# Substitutions in a nanobody against an X-Tfes XVIPCD domain-containing protein

Target, an X-Tfes XVIPCD domain-containing protein from an unclassified Stenotrophomonas: MPGHPDHALYEQIRDGVAALDAKHGRSFDAISERMSASLLVLAKDNDLSRVDHVVLSNATAQNPAGHTVFLVQGELNDPSHARASMPTAQAVQTPVEQSLQQYESVSQEAQQRAMSRELEQQSQEKQMQQEVRGRAASMG

Starting nanobody, numbered sequentially along its chain: QVQLQESGGGLVQAGGSLRLSCAVSGIILRFNRIYWYRQAPGKQRELVAIIKLTGSTKYADSAKGRFTISRDNTKNTVYLQMDNLKPEDTAVYYCNALYNGVNYWGQGTQVTVSS

Folding the sequences together gives this model.
Amino acid sequence: MPGHPDHALYEQIRDGVAALDAKHGRSFDAISERMSASLLVLAKDNDLSRVDHVVLSNATAQNPAGHTVFLVQGELNDPSHARASMPTAQAVQTPVEQSLQQYESVSQEAQQRAMSRELEQQSQEKQMQQEVRGRAASMG
Amino acid sequence: QVQLQESGGGLVQAGGSLRLSCAVSGIILRFNRIYWYRQAPGKQRELVAIIKLTGSTKYADSAKGRFTISRDNTKNTVYLQMDNLKPEDTAVYYCNALYNGVNYWGQGTQVTVSS
């Protein structure tokens, strides 16, 4: 994946997951690979351009500690940071191959929608130039 | 063969509620985003809500706080719950998916909100 536009994003996610592993006395393993791929999909699906932190939820009356995993773009203490989350169980259980298929789908749709906007903008600009030229001719 | 089919529209008094459904076949919701749009007479089609691959949602400003998009992956169906309806919500509502470079649209369902 070197040279891919999302290579840096994926490496940031892997680094964050490795940091979580180390904090809990774990080595980076197959569970970490599944979580990293799932979190890449989460980041793309929610338009995050970078991941500064990967953190687990605290315990609540309803849910145990670690029930939800968060991606954070920005400082943890900054109320304006962007974030996205998903159930931890889902992140660690989704096969890497399925996550990569989801990643392709979200990336392809984003590209296809961008191409549609560009073509529409070009058509509008051509129409505007014809209208301006026609007005100039009638005035002259 | 991708098909989208809306249902649940109708006539409702202002302040009332409706729930629209979009039955989806030929694509799997786990791998595809689904959009709700609406088009009032004489106006351009406008985005209302999105449900994304991971279940995250996004709303147009006109829908925030009143409309809720959701899905049932086992029924391959997307819903739009519309509360506190206003006459300006009167429109034909469409669901949409972009799949393999092609936009797919349902036939639409009419929502009419009387004052």

All structures and binding effects described here were computed, and none was measured.

1. The first candidate made the binder substitutions R30Y, L53F and S56Y. In CDR1, the Arg30 backbone had hydrogen-bonded to target Gln102. In CDR2, Leu53 had packed against target Gln102 and Val106 and made a backbone hydrogen bond to target Asp45, while Ser56 had bonded to target Asn46. Predicted affinity decreased, and the binder could not be placed reliably. The added aromatic rings may have crowded the interface.

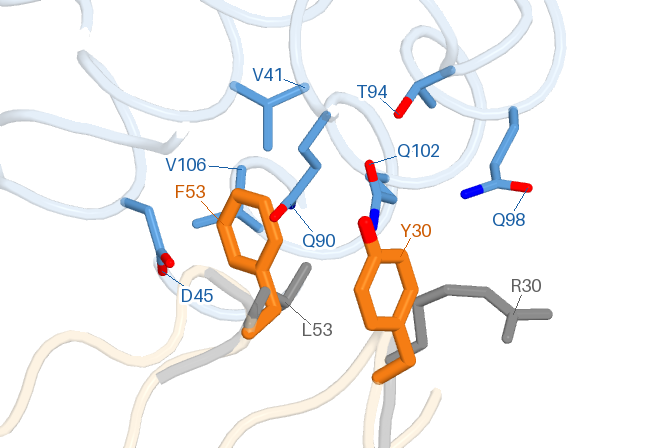
L53F and R30Y laid onto the parent pose near target Asp45, Gln98, Gln102 and Val106, with old side chains gray, new ones orange and target residues blue. Each close-up shows one of several predicted models, with close polar atoms joined by dashes; only those that persist from model to model count as bonds in the text.

2. Next came Y35D, K52I and N103W. Tyr35 had packed against and hydrogen-bonded to target Glu109 and Arg113, Lys52 had bonded to the backbone of target Asp45, and Asn103 had only grazed target Arg113. Computed binding went down, leaving the pose uncertain. An aspartate near the target's Glu109 and the loss of a positive charge near its Asp45 were both plausible liabilities.

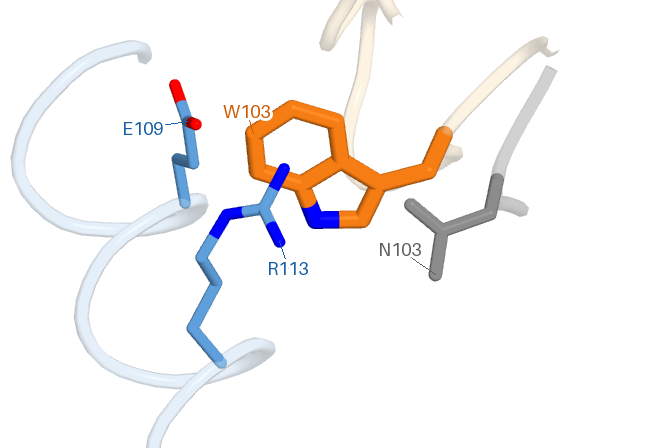
N103W laid onto the parent pose beside target Glu109 and Arg113.

3. L53M, T54I and S56R altered CDR2. Thr54 had rested on target Val41, Leu42 and Asp45, bonding to Asp45 through both backbone and side chain, and its neighbors Leu53 and Ser56 had bonded to target Asp45 and Asn46. Predicted affinity fell, with no dependable structure. Isoleucine keeps threonine's branching but lacks its hydroxyl, which may have contributed.

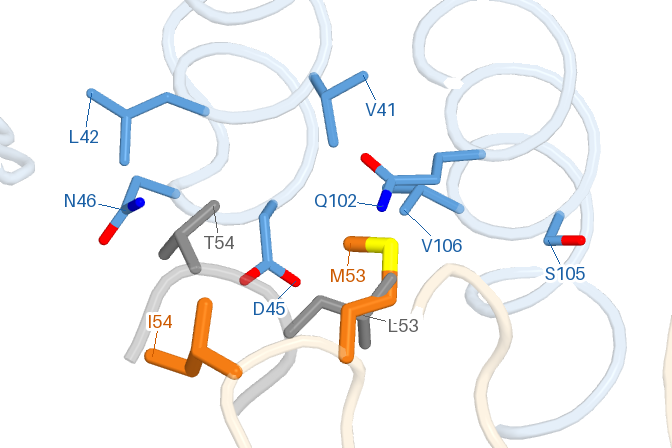
L53M and T54I near target Val41, Leu42, Asp45 and Val106.

4. This candidate combined R30S, R33V and S56R. Arg33 had formed a salt bridge and a hydrogen bond with target Asp45 and lain against target Glu109, while Arg30 and Ser56 had bonded to target Gln102 and Asn46. The set was predicted to diminish binding and gave no trustworthy pose. Valine cannot pair with a carboxylate, so losing the salt bridge was one likely cost.

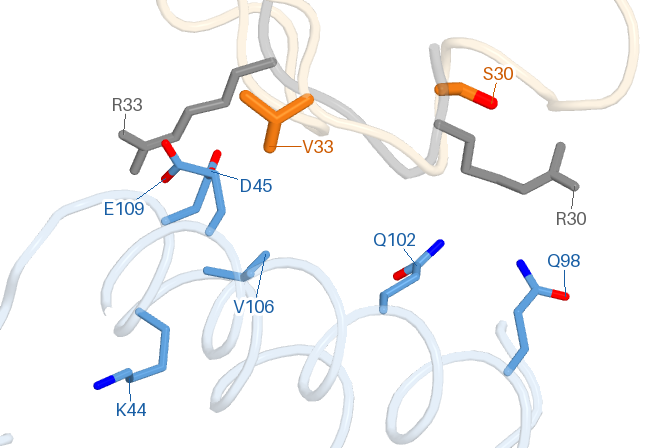
R33V and R30S near target Asp45, Gln102 and Glu109.

5. R33S, Y35R and N103L replaced the arginine paired with target Asp45, the tyrosine contacting target Glu109 and Arg113, and the asparagine at the interface's edge. Predicted affinity decreased, and the new contacts could not be established. Moving the positive charge to position 35 probably left the target's Asp45 without its salt bridge and risked repulsion from its Arg113.

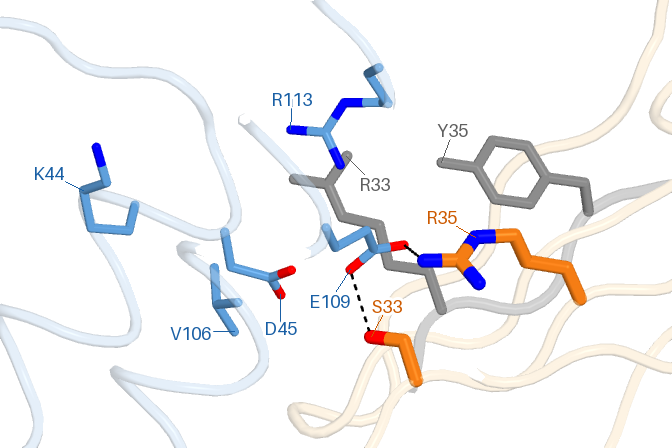
R33S and Y35R near target Asp45, Glu109 and Arg113.

6. R30I and N32A changed CDR1, where Arg30 had bonded to target Gln102 through its backbone and Asn32 had made no consistent contact. Computed binding went down, and no clear pose emerged. The contacts did not explain this, since isoleucine can offer the same backbone bond.

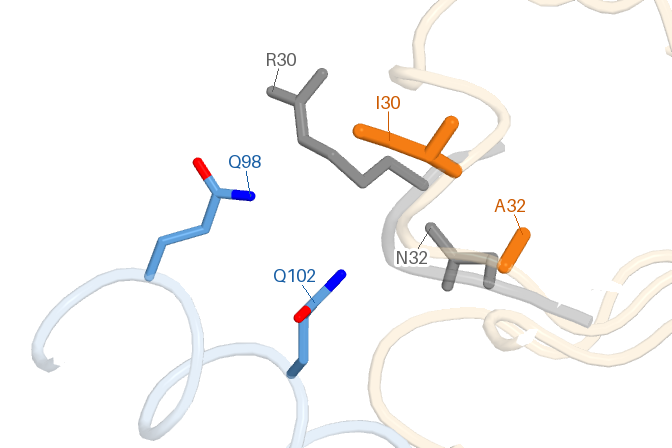
R30I and N32A laid onto the parent pose near target Gln98 and Gln102.

7. R30K, R33N and Y35N came together. The old residues had reached target Gln102, Asp45, Glu109 and Arg113 between them. Predicted affinity fell, and the binder's placement was unresolved. Asparagine can form hydrogen bonds, but it probably lacked the reach and charge of Arg33 and the broad packing surface of Tyr35.

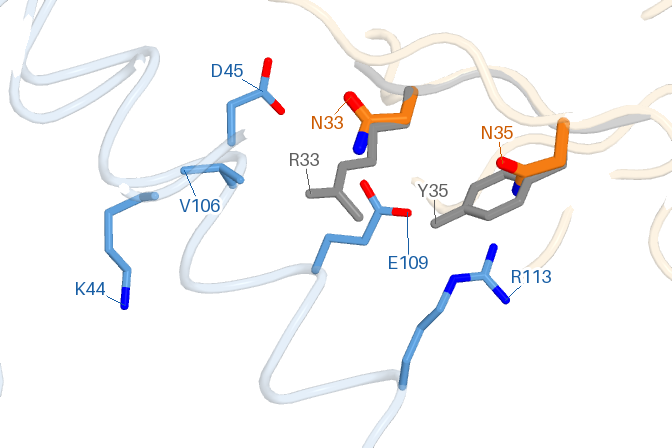
R33N and Y35N laid onto the parent pose near target Asp45, Glu109 and Arg113.

8. This candidate carried F31Y, L53I and Y99L. Phe31 had lain across target Gln98, Gln101 and Gln102, Leu53 had packed on target Gln102 and Val106, and Tyr99 in CDR3 had lacked a regular partner. Predicted affinity rose, and this became the parent sequence. Tyr31 kept the ring's packing and added a hydrogen bond to target Gln101. Ile53 kept leucine's contacts and also reached target Ser105, while Leu99 made no lasting contact. Extending existing interactions with similar side chains probably helped, though no substitution was tested alone.

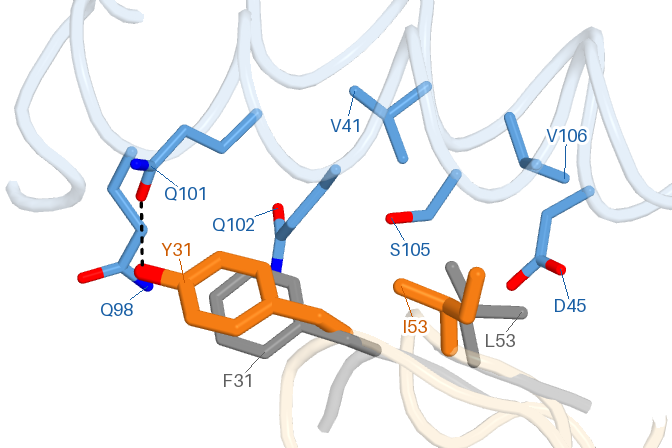
L53I and F31Y near target Gln98, Gln101, Gln102, Ser105 and Val106.

9. Y31S, T54S and S56T were made in the new parent sequence. Tyr31 had covered the target's glutamine patch, Thr54 had touched target Val41, Leu42 and Asp45, and Ser56 had bonded to target Asn46. Predicted affinity fell sharply, without a reliable pose. Every position kept a hydroxyl, so the lost ring at 31 or methyl group at 54 may have mattered for packing.

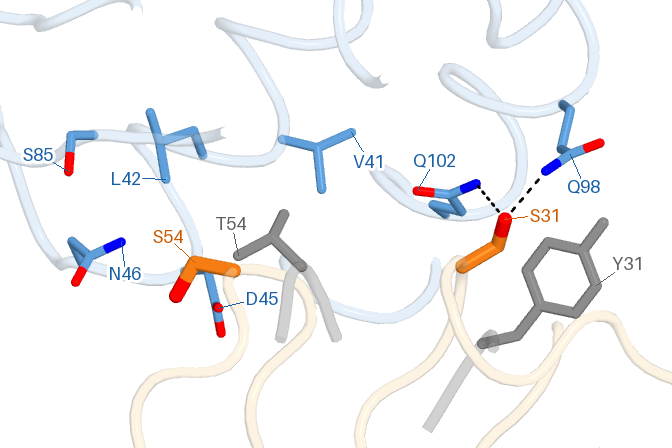
T54S and Y31S near target Val41, Leu42, Asp45, Gln98 and Gln102.

10. Y31L, S56H and L98H touched each CDR. Tyr31 had bonded to target Gln101, Ser56 had bonded to target Asn46, and binder Leu98 had packed against target Glu109 and Gln112. Computed binding went down steeply, and the complex was poorly defined. Leucine offers neither a flat ring nor a hydroxyl for the target's glutamines, although either histidine could also have been responsible.

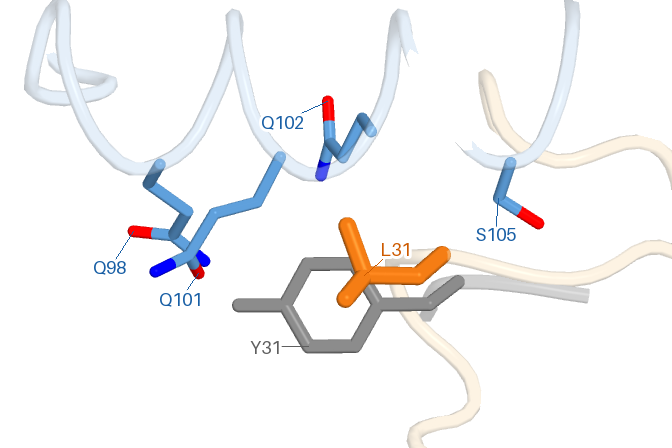
Y31L beside target Gln98, Gln101, Gln102 and Ser105.

11. N32A and K58E changed residues that had no persistent contact with the target. The pair was predicted to diminish binding greatly, and no pose could be trusted. Direct contacts offered no explanation. Reversing the charge at 58 might have disfavored the approach to acidic target residues, but that remained speculation.

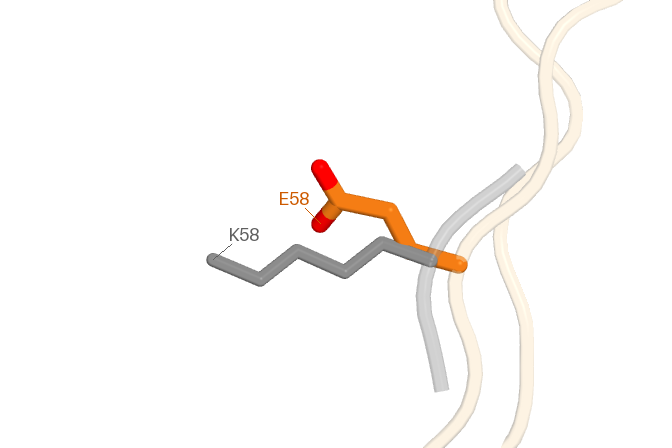
K58E, with no target residue close enough to be drawn.

12. Next were R33T, T54D and G55N. In this parent sequence, Arg33 had formed salt bridges with both Asp45 and Glu109 of the target, despite lying near its Arg113. Thr54 had bonded to target Asp45, and Gly55 had made no regular contact. Predicted affinity decreased greatly, with the pose left in doubt. Removing a positive charge while adding a negative one near the target's Asp45 was probably unfavorable.

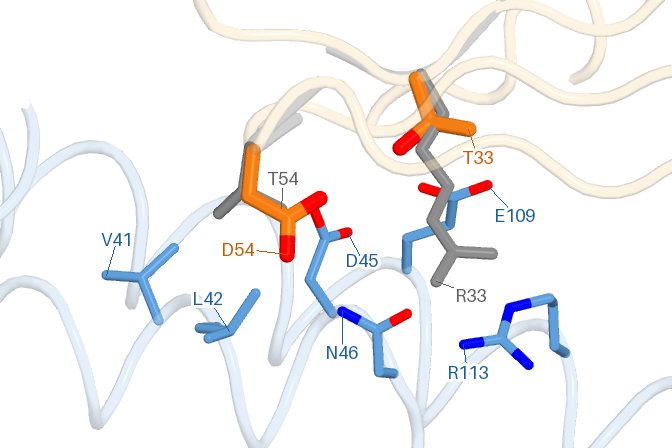
T54D and R33T laid onto the parent pose near target Leu42, Asp45, Glu109 and Arg113.

13. I53N and N100R replaced an isoleucine packed on target Gln102, Ser105 and Val106 and an asparagine that had just brushed target Gln112. Computed binding went down, and the new contacts were indeterminate. A polar amide probably suited the target's Val106 poorly, and the long arginine may also have been hard to accommodate.

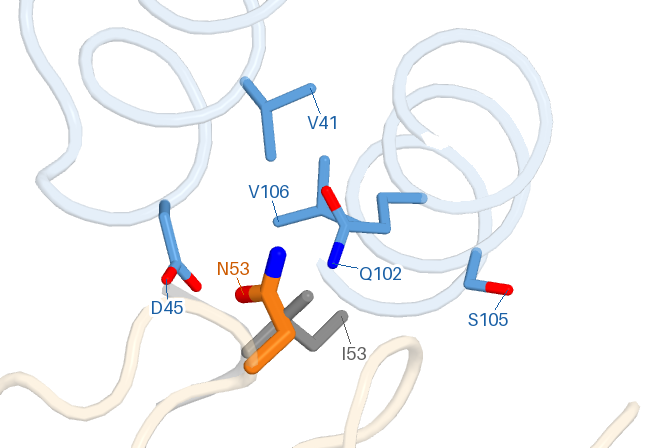
I53N laid onto the parent pose near target Gln102, Ser105 and Val106.

14. This candidate combined Y31L, T54I and G55Y. Tyr31 and Thr54 had hydrogen-bonded to target Gln101 and Asp45, respectively, and Gly55 had had no stable partner. Predicted affinity dropped markedly, with no convincing placement. Both hydroxyls were gone, and replacing glycine may also have strained the CDR2 turn.

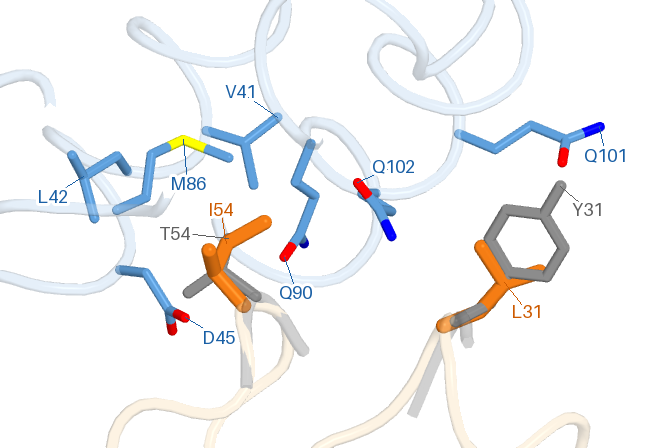
T54I and Y31L near target Val41, Leu42, Asp45, Gln101 and Gln102.

15. R30I returned, now with L98V. In this parent sequence, Arg30 had packed on target Gln98 and made its backbone bond to target Gln102, while binder Leu98 had touched target Glu109 and Gln112. Predicted affinity increased, and the candidate became the parent sequence. Ile30 preserved arginine's contacts, suggesting that charge was unnecessary there. Val98 lost leucine's contacts, so the interface did not explain the gain. R30I had also appeared in candidate 6, a reminder that an outcome belongs to the whole sequence.

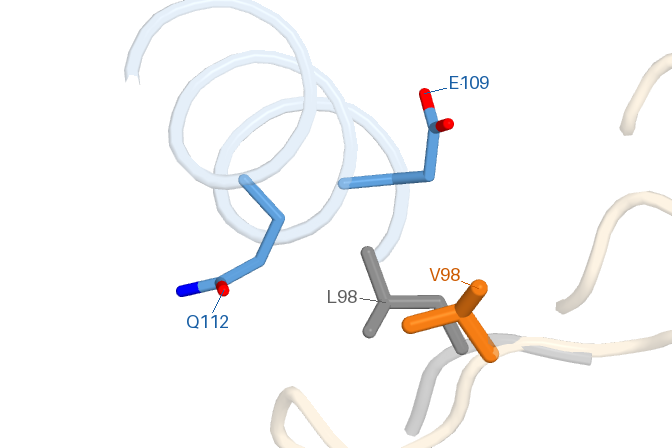
L98V beside target Glu109 and Gln112.

16. N32A, S56G and N103D followed. Of the old residues, only Ser56 had held a consistent contact, its hydrogen bond to target Asn46. Computed binding stayed about level, and the parent sequence was retained. None of the new residues engaged the target steadily. Elsewhere, Val98 gained packing on target Glu109, and Asn100 packed against target Ser105 and bonded to it through its backbone. Ile53 lost its packing on that serine, as did Thr54 on target Asp45. The gains and losses may have offset each other.

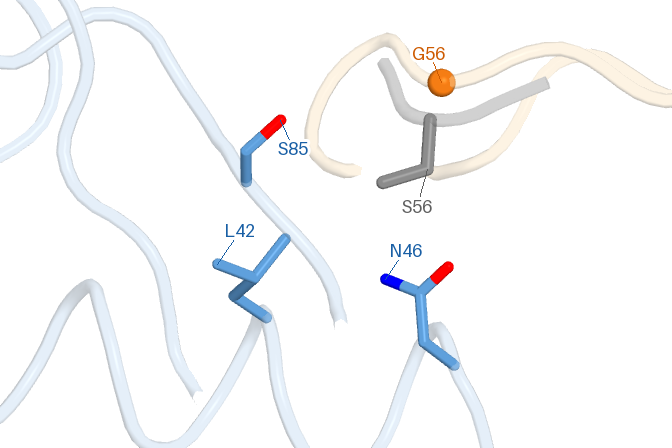
S56G near target Leu42, Asn46 and Ser85.

17. This candidate paired N32A and S56G with I34V. Like Asn32, Ile34 had made no sustained contact, while Ser56 had bonded to target Asn46. The combination was predicted to boost binding and was carried forward. The new residues formed no steady contacts themselves, but Tyr35 and Val98 gained packing on target Glu109, and the Asn100 backbone bonded to target Ser105. Ile53 and Thr54 lost the same packing as in candidate 16. The smaller residue at 34 may have let the loops settle differently, but the two candidates also differed at 103, so I34V could not be credited alone.

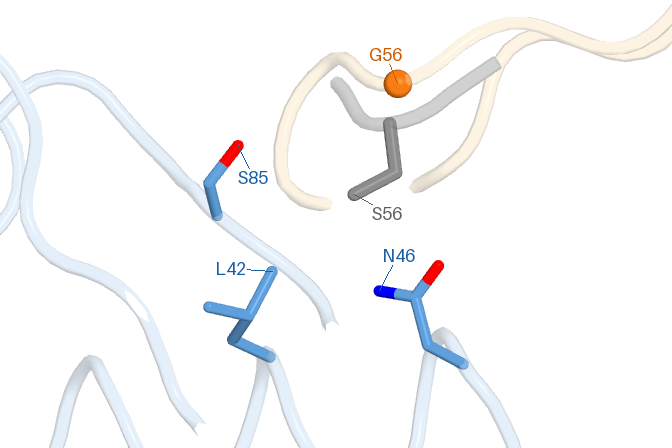
S56G with target Leu42, Asn46 and Ser85 around it.

Candidate 17 was the best design overall, with a confidently modelled interface and a large increase in predicted affinity over the start. It carried R30I, F31Y, N32A, I34V, L53I, S56G, L98V and Y99L.

Final sequence: QVQLQESGGGLVQAGGSLRLSCAVSGIILIYARVYWYRQAPGKQRELVAIIKITGGTKYADSAKGRFTISRDNTKNTVYLQMDNLKPEDTAVYYCNAVLNGVNYWGQGTQVTVSS

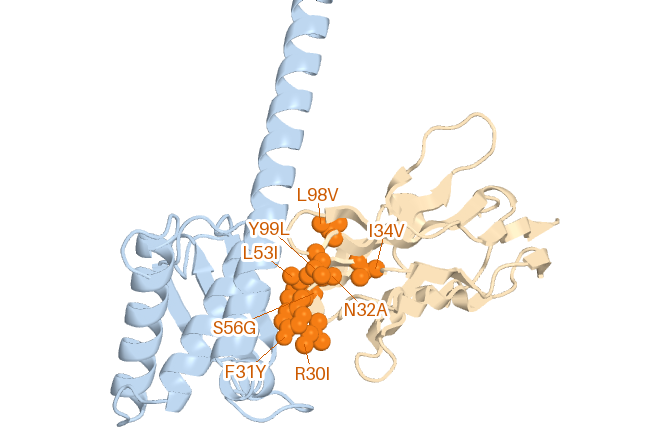
The final complex, with the target pale blue, the binder pale orange and the side chains that differ from the start as orange spheres.

On this largely helical site, the predictions favored a binder that engaged the target's acidic residues. Arg33 bridged target Asp45 and Glu109, and Tyr35 packed on and bonded to Glu109. Lys52 lay against target Asp45 and bonded to target Asn46. Thr54 offered a hydroxyl to target Asp45 and a small packing surface to target Val41 and Leu42.

The target's glutamine patch favored an aromatic ring with a hydroxyl at binder position 31, with isoleucine fitting beside it at 30. A branched aliphatic residue at 53 suited target Gln102 and Val106. In CDR3, Val98 rested on target Glu109, and the backbones of Asn100 and Gly101 bonded to target Ser105 and Gln112. Position 56 could do without its hydrogen bond.

The predictions argued against removing the charge at 33, the rings at 31 and 35 or the threonine at 54, and against placing acids near target Asp45 or Glu109. Bulky residues at 56 also appeared only in candidates with lower predicted affinity. Because substitutions always came in groups, these preferences remained inferences, but the predictions generally favored modest changes of shape around an intact set of polar contacts.